Q: What is the target, and where does the nanobody sit on it? These are the sequences.

Target: MPRYFFHTRIGADTITDPTGTELRDADHAWDVARDTAQAAMQAETASRLLGAVLVVTDAEGEVVLEFPFAEAVTLAPDSDETVH

Starting nanobody: QLQLVESGGGLVQPGGSLRLSCEASGFISIFKVTYWYRQAPGKQRELVAFILLGSFTNYADSVKGRFTISRDNAKNTVYLQMNSLRPEDTAIYYCVTYALERGRIVKYWGKGTPVTVSS

The predicted pose of the binder on its target:
Amino acid sequence: MPRYFFHTRIGADTITDPTGTELRDADHAWDVARDTAQAAMQAETASRLLGAVLVVTDAEGEVVLEFPFAEAVTLAPDSDETVH
Amino acid sequence: QLQLVESGGGLVQPGGSLRLSCEASGFISIFKVTYWYRQAPGKQRELVAFILLGSFTNYADSVKGRFTISRDNAKNTVYLQMNSLRPEDTAIYYCVTYALERGRIVKYWGKGTPVTVSS
Repeated sequence: MPRYFFHTRIGADTITDPTGTELRDADHAWDVARDTAQAAMQAETASRLLGAVLVVTDAEGEVVLEFPFAEAVTLAPDSDETVH
Repeated sequence: QLQLVESGGGLVQPGGSLRLSCEASGFISIFKVTYWYRQAPGKQRELVAFILLGSFTNYADSVKGRFTISRDNAKNTVYLQMNSLRPEDTAIYYCVTYALERGRIVKYWGKGTPVTVSS
């Protein structure tokens, strides 16, 4: 399975993903990026991420997609909260 | 269903260290965002740290420089390394993650692991 790397760009800084995640394909990587951003923007610290971008690369370092965290606020469905 | 199990809490002296673990039970989906919260008796629950998929991390000011959150993708486990512990760190520590279920994002809390820092 291809490996994708989920970097976070905020301001002039980029926090690189040193390990990556094996995913089926780029469509799966897009779903994971969207779900990650949506989940992060549900949390009380979402204001820290409003100017940040999730940058996904393949194993060759080519950018596959970019997902601004702020877009998750405009695309997010209603969410449900479950406590266990 | 995703269930989270925290471990690694206990009693330590001031200045000591503990490493907390957060593991998902059963088949594990990819953790996208994981948080550590804590709640001391009589106080509101507070965020301690979070980690995104891809290793972006953030910390509460009260623990910055002393606590480190990390993840091991191969084990689907998130850790909280707590160094230079103080009595003020005494609390029940919870891990929290989000999963996608039936097109909705659902927040899961662990049951908590107690940490006591005292002489």

A: It is a DUF6894 domain-containing protein from Methylobacterium. The site spans a helix carrying target V32, D35, T36, A39 and A40, strands carrying F6, T8 and I15, neighbouring helices and loops, and the C-terminal tail. All structures, and all gains, losses or ties in binding, are computed rather than measured. Each trial is compared with the running best.

Q: What verdict would you give I to K at position 30, in the nanobody's CDR1?

A: Unfavourable; predicted binding drops sharply. I30 rests against target T21, while the lysine variant has no reliable placement. A charge probably suits this spot poorly.

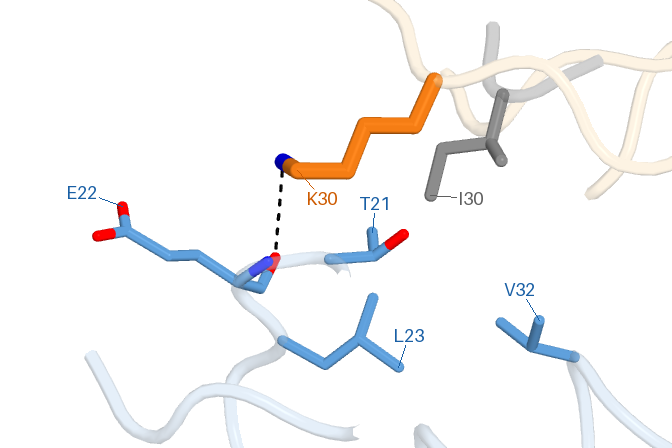
I to K at position 30, with the old side chain gray, the new one orange, and target T21, L23 and V32 blue. In every panel, a dashed line is a polar contact in that particular model; only those that persist from model to model count as bonds in the text.

Q: What's the verdict on I to P at position 105, in CDR3?

A: Indifferent: no real predicted change, so isoleucine stays. I105 touches target Q38 and forms a backbone hydrogen bond with target D80; proline meets target Q42 instead. Binder K107 also loses its links to target E81 and T82, suggesting these tail contacts add little.

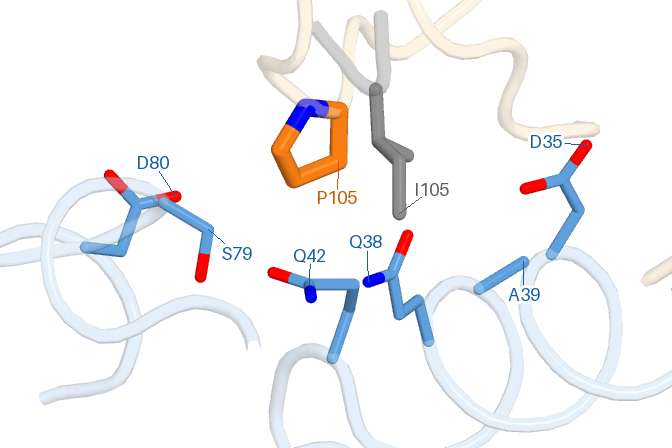
I to P at position 105, with target Q38, Q42 and D80.

Q: Is S to V at position 55 with N to Q at position 58, both in CDR2, bad news?

A: Yes, predicted binding suffers badly. S55 only grazes target I15, T16 and P18, and N58 brushes target R48, yet the variant finds no dependable pose. Such light contacts don't explain the loss.

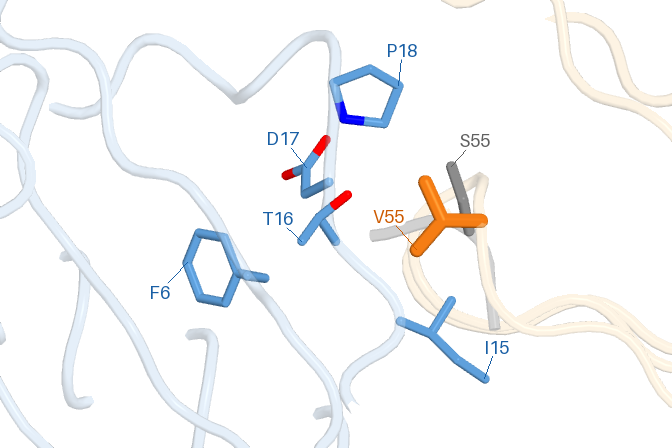
S to V at position 55, with target I15, T16 and P18.

Q: Will the target be bound less tightly after Y to F at position 35, in CDR1?

A: No, more tightly in the prediction, making this the running best. The ring moves from target A43 to T45. Shedding the hydroxyl may make it easier to bury.

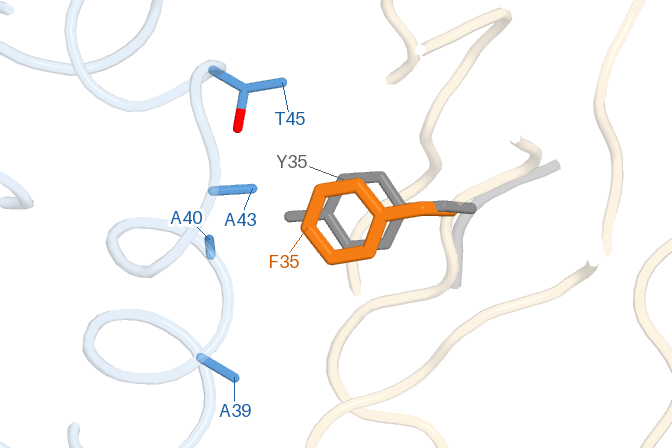
Y to F at position 35, with target A43 and T45.

Q: How would you judge K to H at position 32, in CDR1, with G to Y at position 54, in CDR2?

A: Unfavourably; modelled binding goes down. K32 lies against target V32, D35 and T36, whereas histidine hydrogen-bonds to T36. Tyrosine presses on target D17, P18 and T19, a loop glycine only skims, and the nanobody shifts. Either substitution could be responsible.

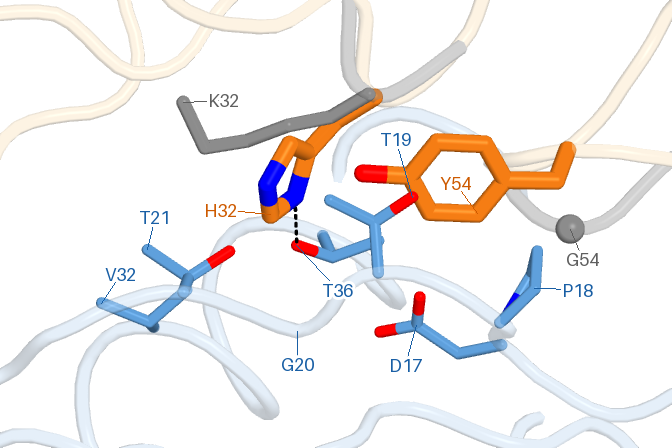
K to H at position 32 and G to Y at position 54, the old binder overlaid on the new pose, with target D17, P18, T19 and T36.

Q: And the verdict on S to Y at position 55 with Y to L at position 98, in CDR3?

A: Unfavourable: much weaker predicted binding, without a trustworthy pose. S55 sits lightly by target I15 and P18, and Y98 covers target A39 and Q42. Crowding at the former or lost ring packing at the latter could matter.

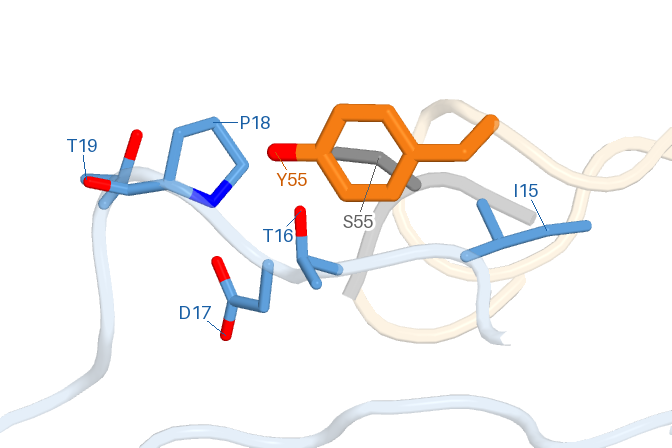
S to Y at position 55, with target I15 and P18.

Q: Is V to F at position 33, in CDR1, with L to K at position 100, in CDR3, bad news?

A: Yes, computed binding suffers greatly. Phenylalanine keeps valine's contacts with target A39 and A40 and adds A43 and T45. Lysine forms a salt bridge with target D35, which leucine simply touches, but approaches the positive target R34. Binder Y98 loses target Q42. Repulsion or bulk may outweigh the added contacts.

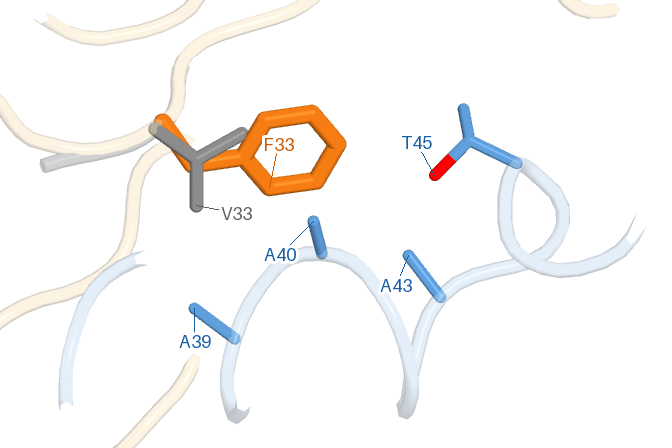
V to F at position 33, with target A39, A40, A43 and T45.

Q: Will the hold loosen after L to T at position 53, in CDR2?

A: Yes, it is predicted to be far looser. Both side chains touch target F6, but binder K32 loses target T36. Small, polar threonine is probably a poor partner for that aromatic ring.

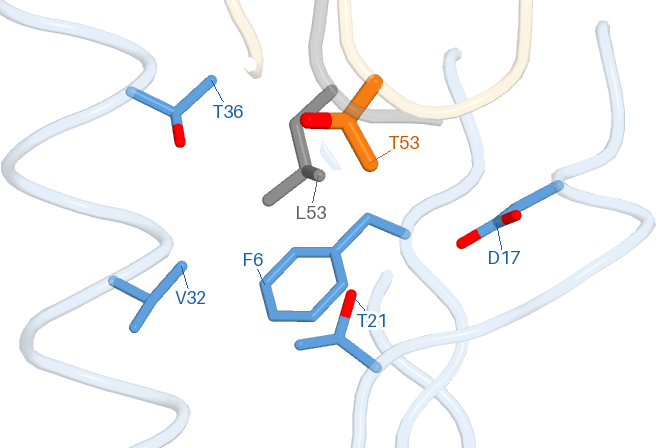
L to T at position 53, with target F6 and T36.

Q: What verdict would you give I to F at position 105?

A: Neutral; predicted binding is about flat, and the running best stands. The ring keeps target Q38 and adds D35, which binder L100 stops touching. This position seems tolerant.

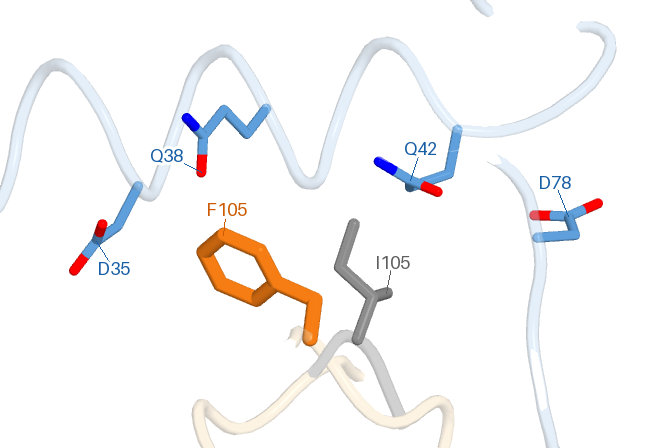
I to F at position 105, with target D35 and Q38.

Q: What's the verdict on V to I at position 33?

A: Unfavourable: weaker modelled binding. Both residues meet target A39 and A40, but binder K32 loses target V32. Even an extra methylene may be too much against this helix.

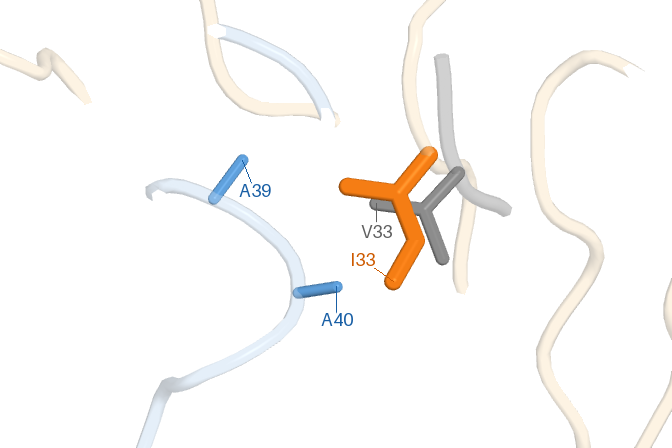
V to I at position 33, with target A39 and A40.

Q: Does G to W at position 54 with L to N at position 100 hurt?

A: Yes, predicted binding suffers heavily. Where glycine makes only glancing contact, tryptophan reaches target F6, D17, T36 and L54 and hydrogen-bonds to target T8. Asparagine trades leucine's packing on target D35 for a hydrogen bond. Binder V33 loses target A40, so the large ring may disturb the fit, though its effect isn't isolated.

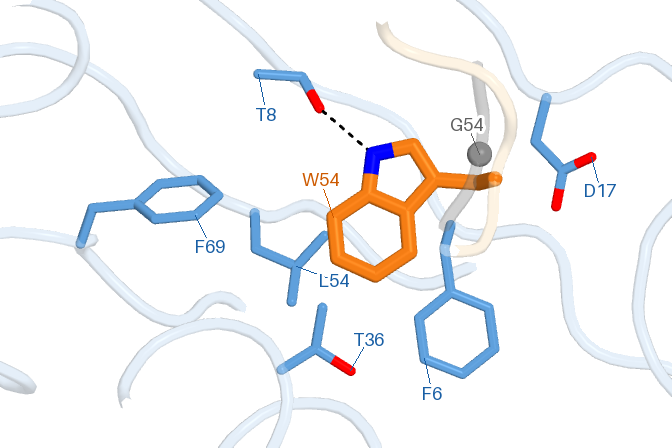
G to W at position 54, with target F6, T8, D17 and T36.

Q: Will binding be less tight after F to S at position 56, in CDR2, with L to I at position 100?

A: Yes, less tight by prediction. F56 spans target T8, I15 and L49, while serine retains only I15. Position 100 touches target D35 either way, making the missing ring the likelier cause.

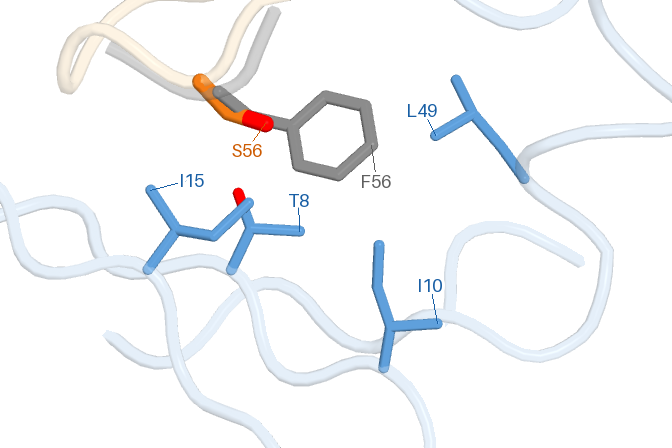
F to S at position 56, with target T8, I15 and L49.

Q: How would you judge V to G at position 33 with N to Q at position 58?

A: Unfavourably; expected binding falls steeply, and the placement becomes uncertain. Glycine removes the side chain facing target A39 and A40, and longer glutamine may spoil binder N58's hydrogen bond to target R48. This trial can't separate them.

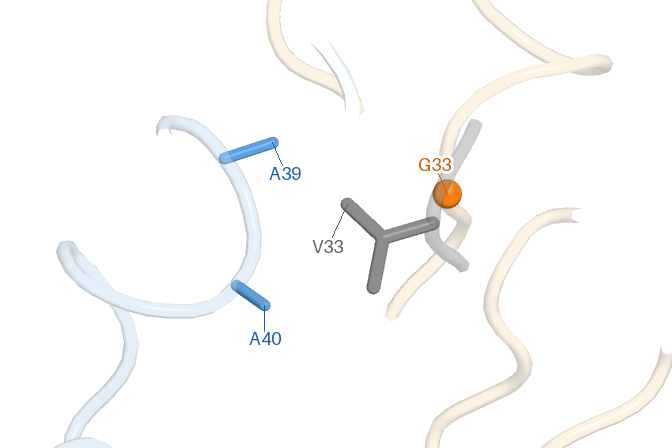
V to G at position 33, with target A39 and A40.

Q: What's the verdict on F to Q at position 56?

A: Unfavourable: far weaker predicted binding, with no convincing pose. The largely nonpolar patch of target T8, I15 and L49 apparently prefers the ring to a polar side chain, consistent with the serine trial.

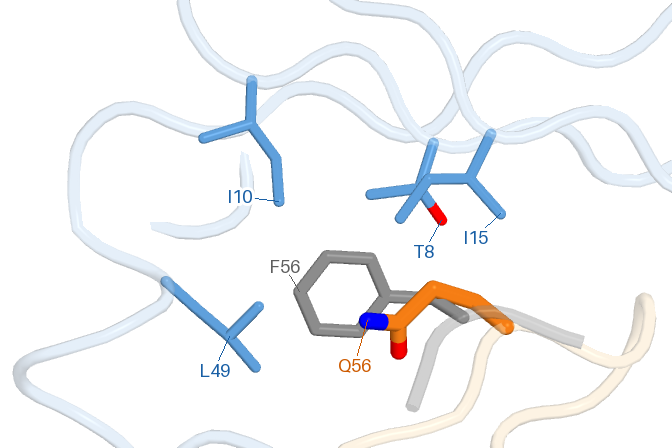
F to Q at position 56, with target T8, I15 and L49.

Q: Is L to P at position 52, in CDR2, bad news?

A: Yes, modelled binding suffers severely, and no reliable complex emerges. L52 leans on target F69. Proline may both remove that contact and distort the backbone.

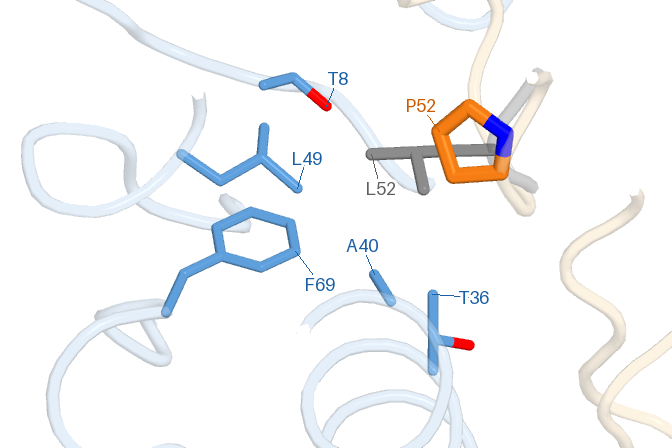
L to P at position 52, the variant overlaid on the earlier pose, with target L49 and F69.

Q: Will the target be bound less tightly after K to L at position 32?

A: No, far more tightly by prediction, and this becomes the running best. Leucine keeps target D35 and T36 and swaps target V32 for A39. Binder I30 picks up target V32, and binder F35 gains target A40 and Q42, although binder V33, Y98 and I105 lose some packing. Lysine shows no salt bridge to target D35, so a nonpolar side chain may cover this helix without the cost of burying a charge.

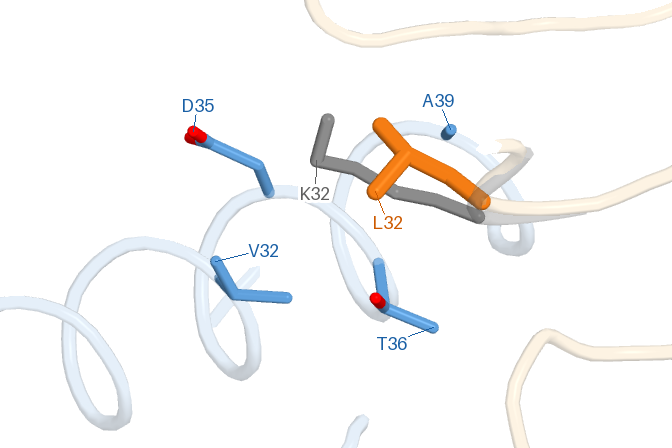
K to L at position 32, with target V32, D35, T36 and A39.

Q: What verdict would you give F to I at position 31, in CDR1, with L to I at position 53?

A: Favourable; predicted binding goes up, and both join the running best. Position 31 has no consistent target contact before or after. I53 keeps target F6 and adds T21 and T36, while binder L100 loses target D35. Isoleucine's branching may fit better at position 53, but neither substitution is tested alone.

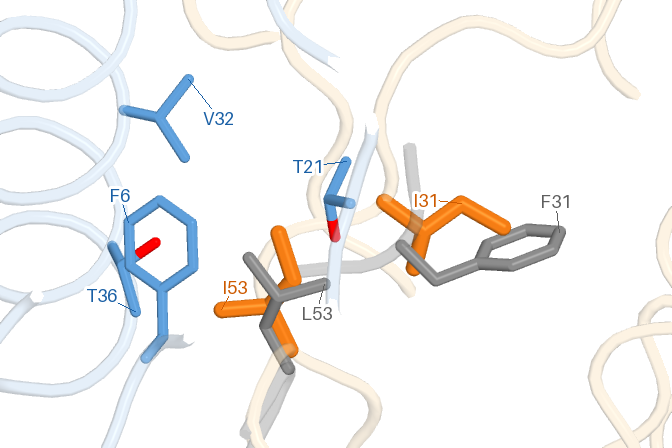
F to I at position 31 and L to I at position 53, with target F6, T21 and T36.

Q: Which design is best overall?

A: The one carrying I31, L32, F35 and I53. Its predicted binding is far better than the start's, and its interface is modelled with confidence.

Final nanobody: QLQLVESGGGLVQPGGSLRLSCEASGFISIILVTFWYRQAPGKQRELVAFILIGSFTNYADSVKGRFTISRDNAKNTVYLQMNSLRPEDTAIYYCVTYALERGRIVKYWGKGTPVTVSS

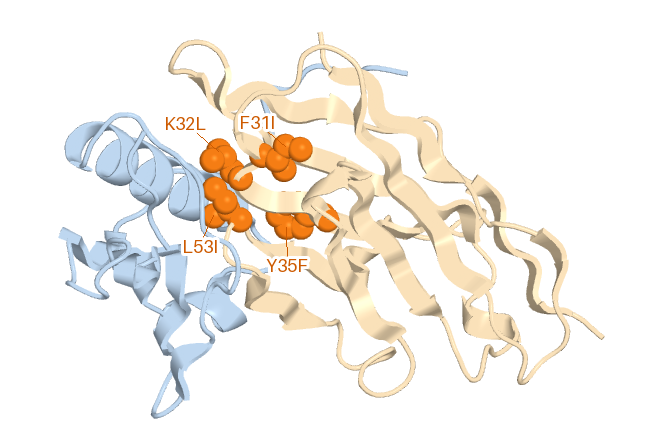
The whole final complex, target pale blue and nanobody pale orange, with side chains that differ from the start as orange spheres.

Q: What does this target want from a binder?

A: The predictions favour closely fitted nonpolar side chains. In CDR1, that means I30 against target L23 and V32, L32 against target D35 and T36, compact V33 against target A39, and F35 against target A40 and Q42. In CDR2, it means L52 on target F69, I53 on target F6, and the F56 ring over target T8 and I15.

Polar contacts accompany these, from binder N58 to target R48 and binder Y98 to target Q42, though no trial isolates their value. Position 105 looks permissive. The predictions disfavour lysine at binder positions 30 and 32, polar replacements at 53 and 56, proline at 52, and extra bulk at 33. Larger residues at 54 and 55 are also suspect, but only from paired substitutions.